The starting design is a nanobody that sits against a type II toxin-antitoxin system RelE/ParE family toxin from Burkholderiaceae, mainly through CDR2.

Target: MERYFMSRTSAVGLLVDTRQTVAKDLHDKPAHDASRQQQMLQDLDRLLLDVRIGRTREFEIETPNRIHVIVSD

Starting nanobody: EVQLQASGGGLVQAGGSLRLSCAASRSLSDFIRLGWYRQAPGKQRELVASITSTGIKTYPDSVKGRFAISRDNAENTVYLQMNSLKPEDTAVYYCNTALNDLIQFWGQGTQVTVSS

Structure prediction before any mutation:
């Protein structure tokens, strides 16, 4: 698994793009299949906040491959 | 009703590695978050790794890419891999699980001591 060093701005951009992809995928799913994607949106919103405020500078996420991100500003 | 048993602590020299385990008495899939915390004498308990039910992992700056959380749902066990250990990592390590934002469970701690 590769580690990616990026700015906070780039990490936020990655997470915003990931969130949009999950939201689009959720919109296309039948309602009975939606619970995992809904939980993922909540988890991404929490992570986005934490990265924006600097509480979290290191995370792993699947987008679509699993990546390890280190915020290196 | 949830029992968490942490193990794997011990004495290790700086630069060394340890793997902590936390066995849960019920399915890990029931929890929205799993985590490892540590507390050194005279300090507040701090989060050192978290994993959500959707697989997002987060780590604080204090561990600096040296720690990795994982889980084995078949064995109901959460792991913390600790590499490049430093004396400042010396603490009692606790595992934690959350059913939701209100209801959480804590294990008994396991002592990790890193000598210089």
């Amino acid at each position: 698994m590769e580690r990616y060093f990026m700015s906070r701005t780039s990490a936020v951009g990655l997470l915003v793009d990931t969130r949009q992809t999950v939201a689009k995928d959720l919109h296309d799913k039948p309602a009975h299949d939606a619970s995992r994607q809904q939980q993922m949106l909540q988890d991404l919103d929490r992570l986005l906040l934490d990265v924006r405020i600097g509480r979290t500078r290191e995370f792993e996420i699947e987008t679509p491959n699993r990546i390890h991100v280190i915020v290196s500003d | 009703e949830v029992q968490l048993q942490a193990s794997g602590g011990g004495l290790v020299q700086a630069g060394g590695s340890l793997r902590l385990s936390c066995a849960a008495s019920r399915s890990l899939s029931d929890f929205i978050r799993l985590g490892w915390y540590r507390q050194a004498p005279g300090k507040q308990r701090e989060l050192v790794a978290s994993i959500t039910s959707t697989g997002i992992k987060t780590y604080p700056d204090s561990v600096k890419g040296r720690f990795a959380i994982s889980r084995d749902n078949a064995e109901n066990t959460v792991y913390l891999q600790m590499n490049s250990l430093k004396p400042e990592d010396t603490a009692v390590y606790y595992c934690n699980t959350a059913l939701n934002d209100l209801i959480q469970f804590w294990g008994q701690g396991t002592q990790v001591t890193v000598s210089s």

Residues are numbered sequentially along each chain, not by an antibody scheme. All structures and effects here come from a prediction model, and real binding may differ.

The binder's T52 and T54 hydrogen-bond to D43 on a target helix, while its I56 nestles among target M40, L44, L47 and I61. Binder K57 and Y59 pair backbone to backbone with target strand residues E60 and E58. Binder D61 and D101 form salt bridges with target R57 and R46, although binder R33 also brings a like charge near R46. Each mutant is built on the best design so far, the incumbent, and compared with it.

## Mutant 1

With I32R, R33T, T54S and N100S, predicted affinity rises sharply and the pose shifts. In CDR1, I32 has no lasting contact, whereas arginine hydrogen-bonds to target Q39 and forms a salt bridge with D43. R33T removes the repulsion with target R46. In CDR2, S54 still reaches target M40 and D43, and CDR3 position 100 stays uninvolved. Better charge matching is a plausible cause, though no mutation is isolated. All four carry into the new incumbent.

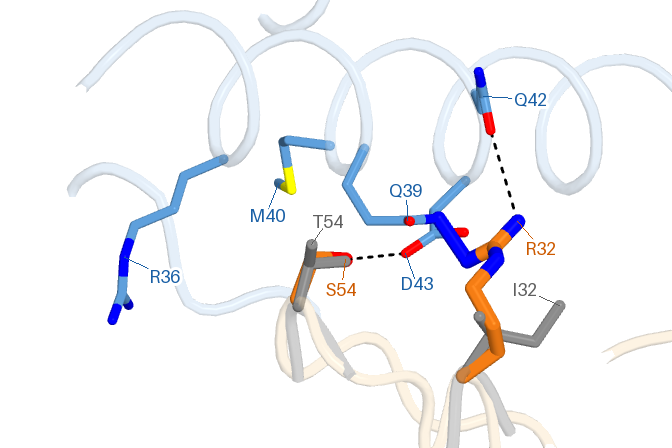
T54S and I32R near target Q39, M40 and D43, with old side chains gray, new ones orange and target residues blue. Dashes in these pictures mark polar contacts in a single prediction; the text goes by what most predictions agree on, which may be fewer bonds.

## Mutant 2

S53T and S54H are predicted to be strongly deleterious. The model cannot place this binder reliably. In the incumbent, S53 only grazes the target helix, but S54 lies against target M40 and hydrogen-bonds to D43, where a histidine ring may not fit.

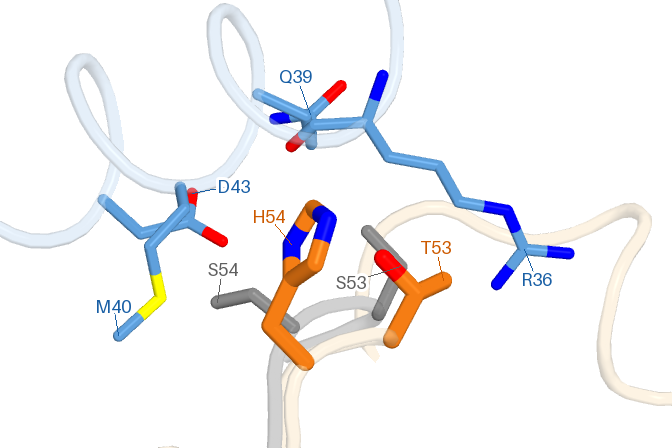
S54H and S53T laid onto the incumbent's pose, near target Q39, M40 and D43.

## Mutant 3

T52N, S53K, G55K and I56H make the binder far less likely to bind, by the model, and no dependable complex emerges. Polar histidine probably suits the hydrophobic patch around target L44 and L47 poorly, and T52N may disturb the hydrogen bond to target D43.

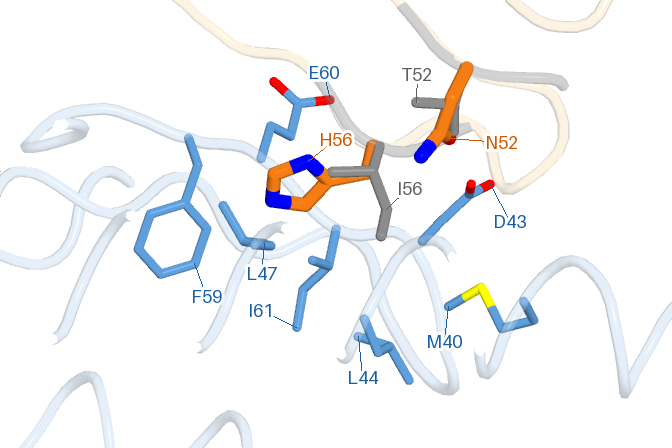
I56H and T52N laid onto the incumbent's pose, near target M40, D43, L44 and L47.

## Mutant 4

The combination of T52Y, S54H, I56Y and Y59N ranks far lower. Its placement is uncertain. Rings replace three compact side chains that meet the target helix around M40 and D43, so crowding is a reasonable guess.

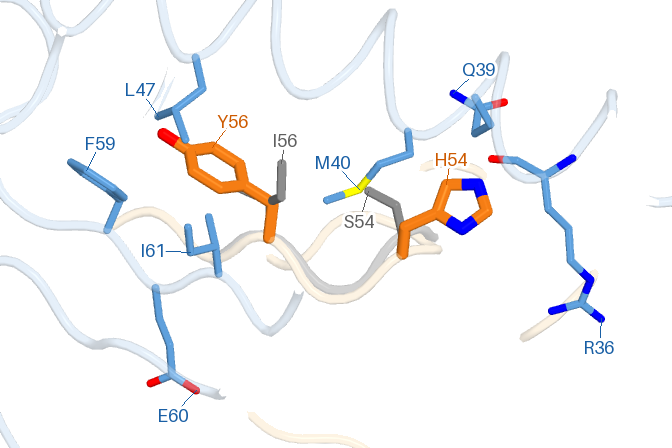
I56Y and S54H laid onto the incumbent's pose, near target M40, L47 and I61.

## Mutant 5

T58V and Y59L are predicted to be neutral. Valine, shaped like threonine, rests against target T56 as before. Leucine keeps the backbone pairing and contact with target E58, suggesting that neither requires a ring. Binder K64 gains a hydrogen bond to the target's V71 backbone, but the incumbent stays.

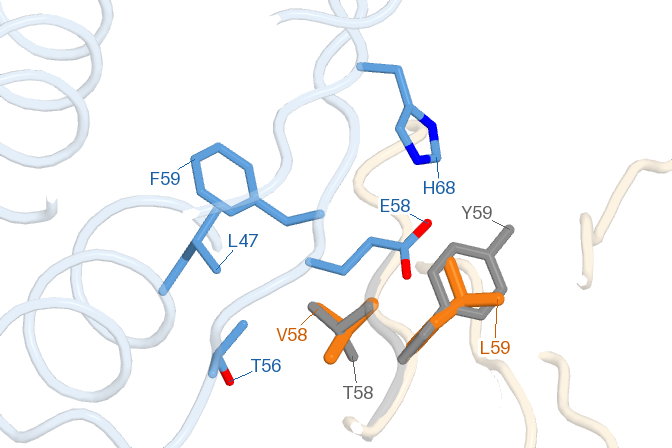
T58V and Y59L beside target T56, E58 and H68.

## Mutant 6

The calculation strongly disfavors R32E with K57I. It settles on no convincing arrangement. In the incumbent, R32 and K57 form salt bridges with target D43 and E60. Isoleucine cannot replace that attraction, and glutamate would be expected to repel D43.

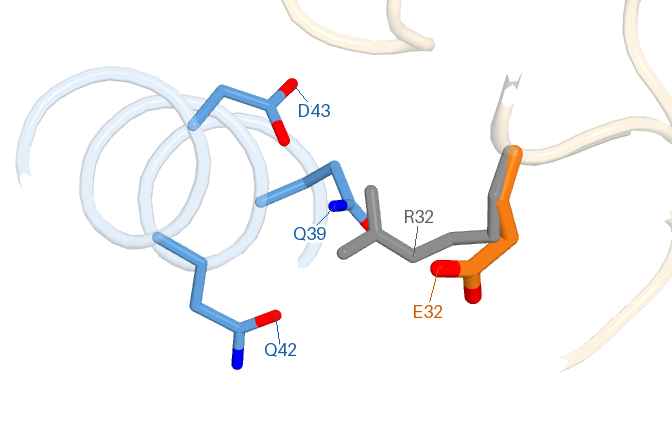
R32E laid onto the incumbent's pose, near target Q39, Q42 and D43.

## Mutant 7

S53N and G55N leave predicted affinity about level. Position 53 remains marginal, while N55 hydrogen-bonds to target loop residue E62, which glycine only brushes. Perhaps offsetting this, binder I56 loses contact with target L47, and binder K57 comes near the like charge of target R66. Neither mutation is kept.

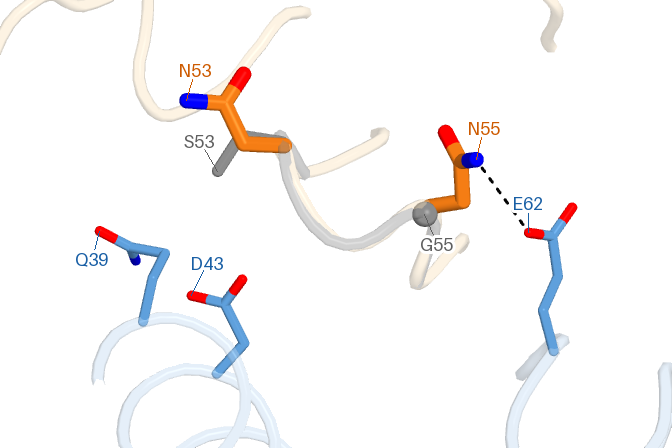
G55N and S53N beside target Q39, D43 and E62.

## Mutant 8

Predicted affinity falls steeply with S54N and K57N. The binder's position becomes unresolved. Asparagine is bulkier than the serine next to target D43, and it lacks the charge that lysine offers target E60. Either could be responsible.

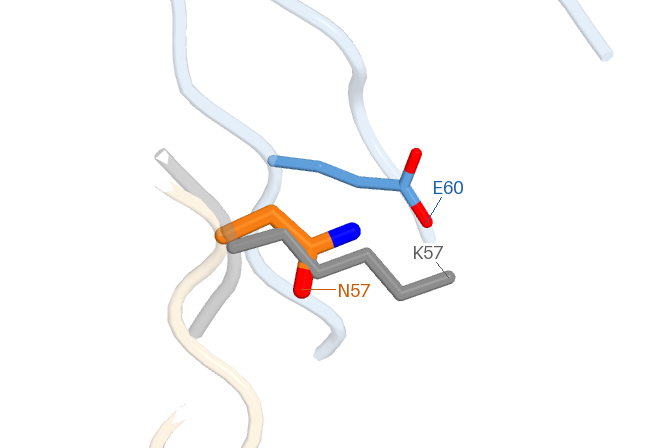
K57N laid onto the incumbent's pose, beside target E60.

## Mutant 9

G55R with Y59F is favored by the calculation. Arginine lies against target E62, where glycine offers almost nothing. The charges are complementary, though no salt bridge appears. Phenylalanine preserves the pairing with target E58 and adds contact with target H68. The credit cannot be divided, and both mutations enter the new incumbent.

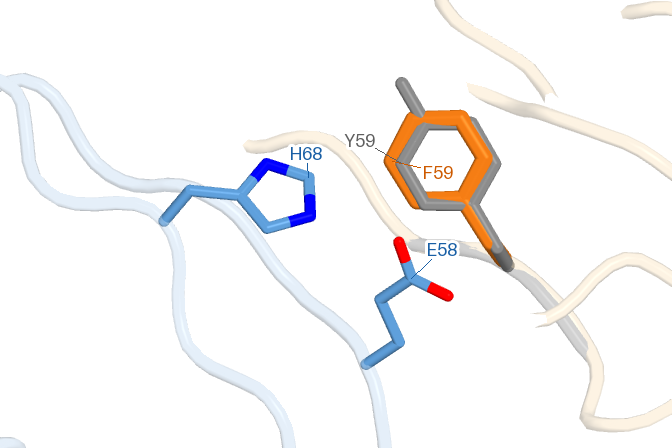
Y59F beside target E58 and H68.

## Mutant 10

The mutant carrying R32S and F59Y ranks lower. The incumbent's R32 touches target Q39, hydrogen-bonds to Q42 and forms a salt bridge with D43; short, uncharged serine does none of this. Tyrosine retains target E58 but gives up H68, so both losses may contribute.

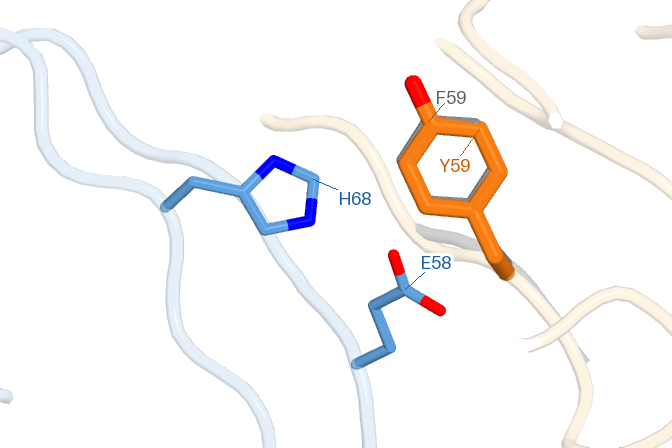
F59Y next to target E58 and H68.

## Mutant 11

K57L and F59Y together are predicted to be highly deleterious. No trustworthy pose remains. Since Y59 is compatible with a defined complex in earlier designs, suspicion falls mainly on leucine, which cannot form lysine's salt bridge with target E60.

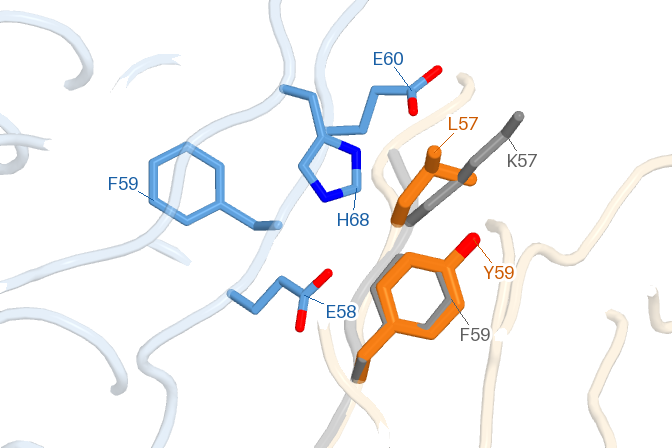
K57L and F59Y laid onto the incumbent's pose, near target E58, E60 and H68.

## Mutant 12

By the model, binding is much less likely with R32K, I56S, K57R and F59N. The complex is poorly defined even though both positive charges survive. Serine probably cannot replace isoleucine against target M40 and L44, but the altered shapes at the other three positions may matter too.

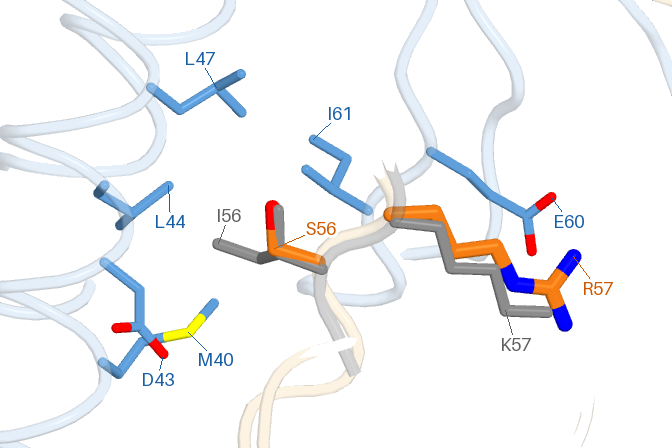
I56S and K57R laid onto the incumbent's pose, near target M40, L44 and E60.

## Mutant 13

R32N and T58L bring a large fall in predicted affinity. Asparagine loses arginine's hold on the target helix. Leucine only skims target L47, T56, E58 and F59, where threonine sits firmly against T56. Given that valine is tolerated in mutant 5, position 58 may prefer a small, beta-branched side chain.

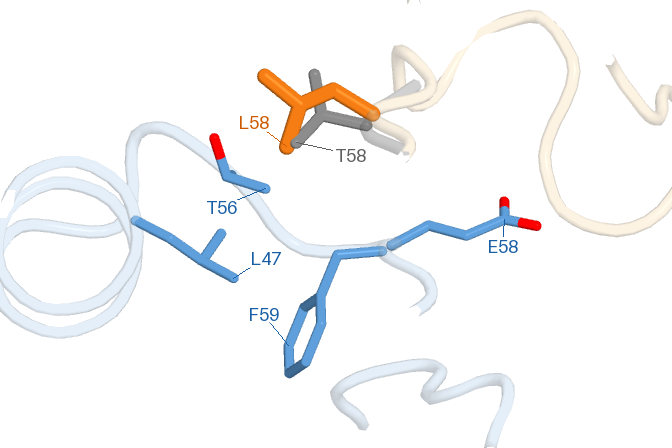
T58L among target L47, T56, E58 and F59.

## Mutant 14

S53G paired with F59Y is disfavored by the calculation. In this incumbent S53 hydrogen-bonds to target Q39, which glycine only grazes, and tyrosine again forfeits target H68. An added contact between binder I56 and target I61 apparently does not compensate.

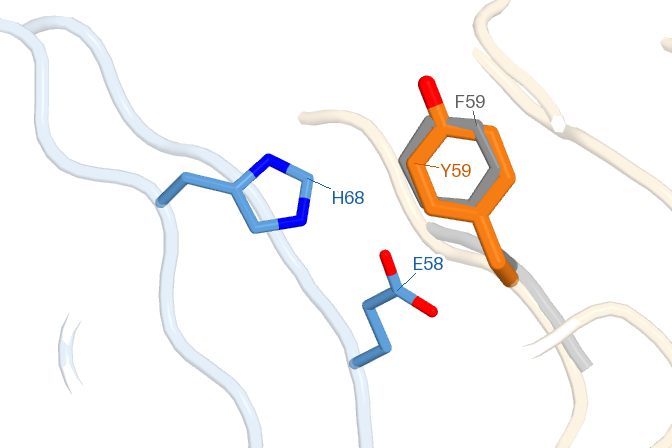
F59Y alongside target E58 and H68.

## Mutant 15

S54F and T58Y rank far below the incumbent. The model finds no credible placement. Phenylalanine lacks the hydroxyl that serine presents to target D43, and both rings may be too large for sites that small residues fill beside target M40 and T56.

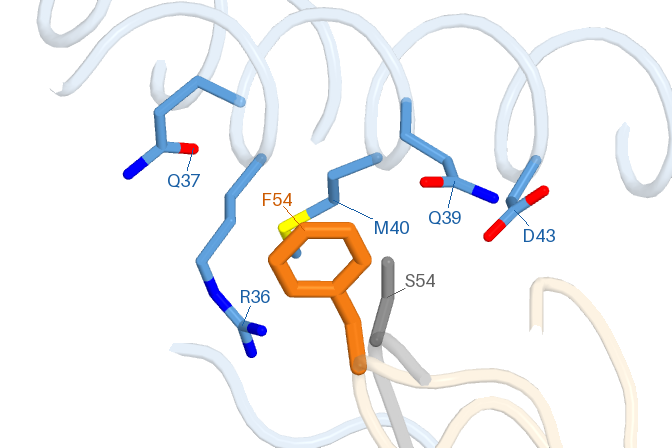
S54F laid onto the incumbent's pose, near target Q39, M40 and D43.

## Mutant 16

For R55H, I56Y, T58R and F59R, predicted affinity drops greatly. The binder adopts a different pose in which none of these positions keeps a stable contact, losing their hold on the target's helix, strand and E62. Bulk at 56 and 58 may prevent the original fit.

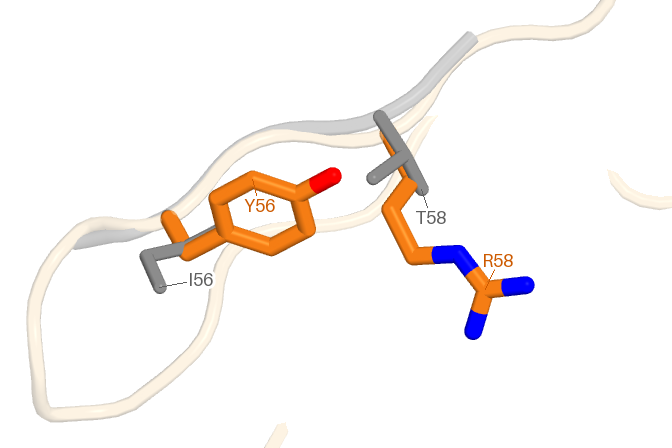
I56Y and T58R with the old binder laid onto the new pose, where no target residue is close enough to be drawn.

## The best design and what the target wants

Mutant 9 is the best overall, carrying I32R, R33T, T54S, G55R, Y59F and N100S. It ranks far above the start, with a confidently predicted interface.

Final nanobody: EVQLQASGGGLVQAGGSLRLSCAASRSLSDFRTLGWYRQAPGKQRELVASITSSRIKTFPDSVKGRFAISRDNAENTVYLQMNSLKPEDTAVYYCNTALSDLIQFWGQGTQVTVSS

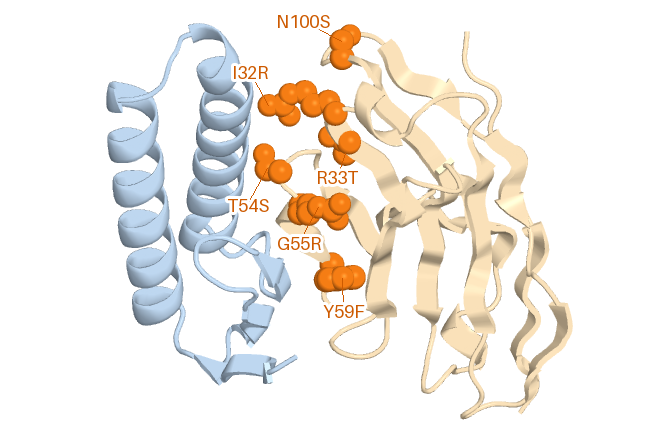
The final complex, with the target pale blue, the binder pale orange and side chains that differ from the start as orange spheres.

The predictions favor a binder that engages the target's helix and pairs with its strand. At the helix, that means arginine at binder position 32 and small hydroxyl residues at 52 and 54 around target D43, serine at 53 for target Q39, and hydrophobic isoleucine at 56 against target M40 and L44.

Along the strand, the predictions favor lysine at 57 for target E60, compact threonine or valine at 58, and phenylalanine at 59 for target E58 and H68. Arginine at 55 suits target E62, and the binder's framework D61 supplies a salt bridge to target R57.

Because mutations come in groups, these preferences are inferences. The calculation disfavors designs that replace R32 or K57, enlarge 52 or 54, put bulky groups at 58, or use polar or aromatic residues at 56. Positive charge facing target R46 is probably also best avoided.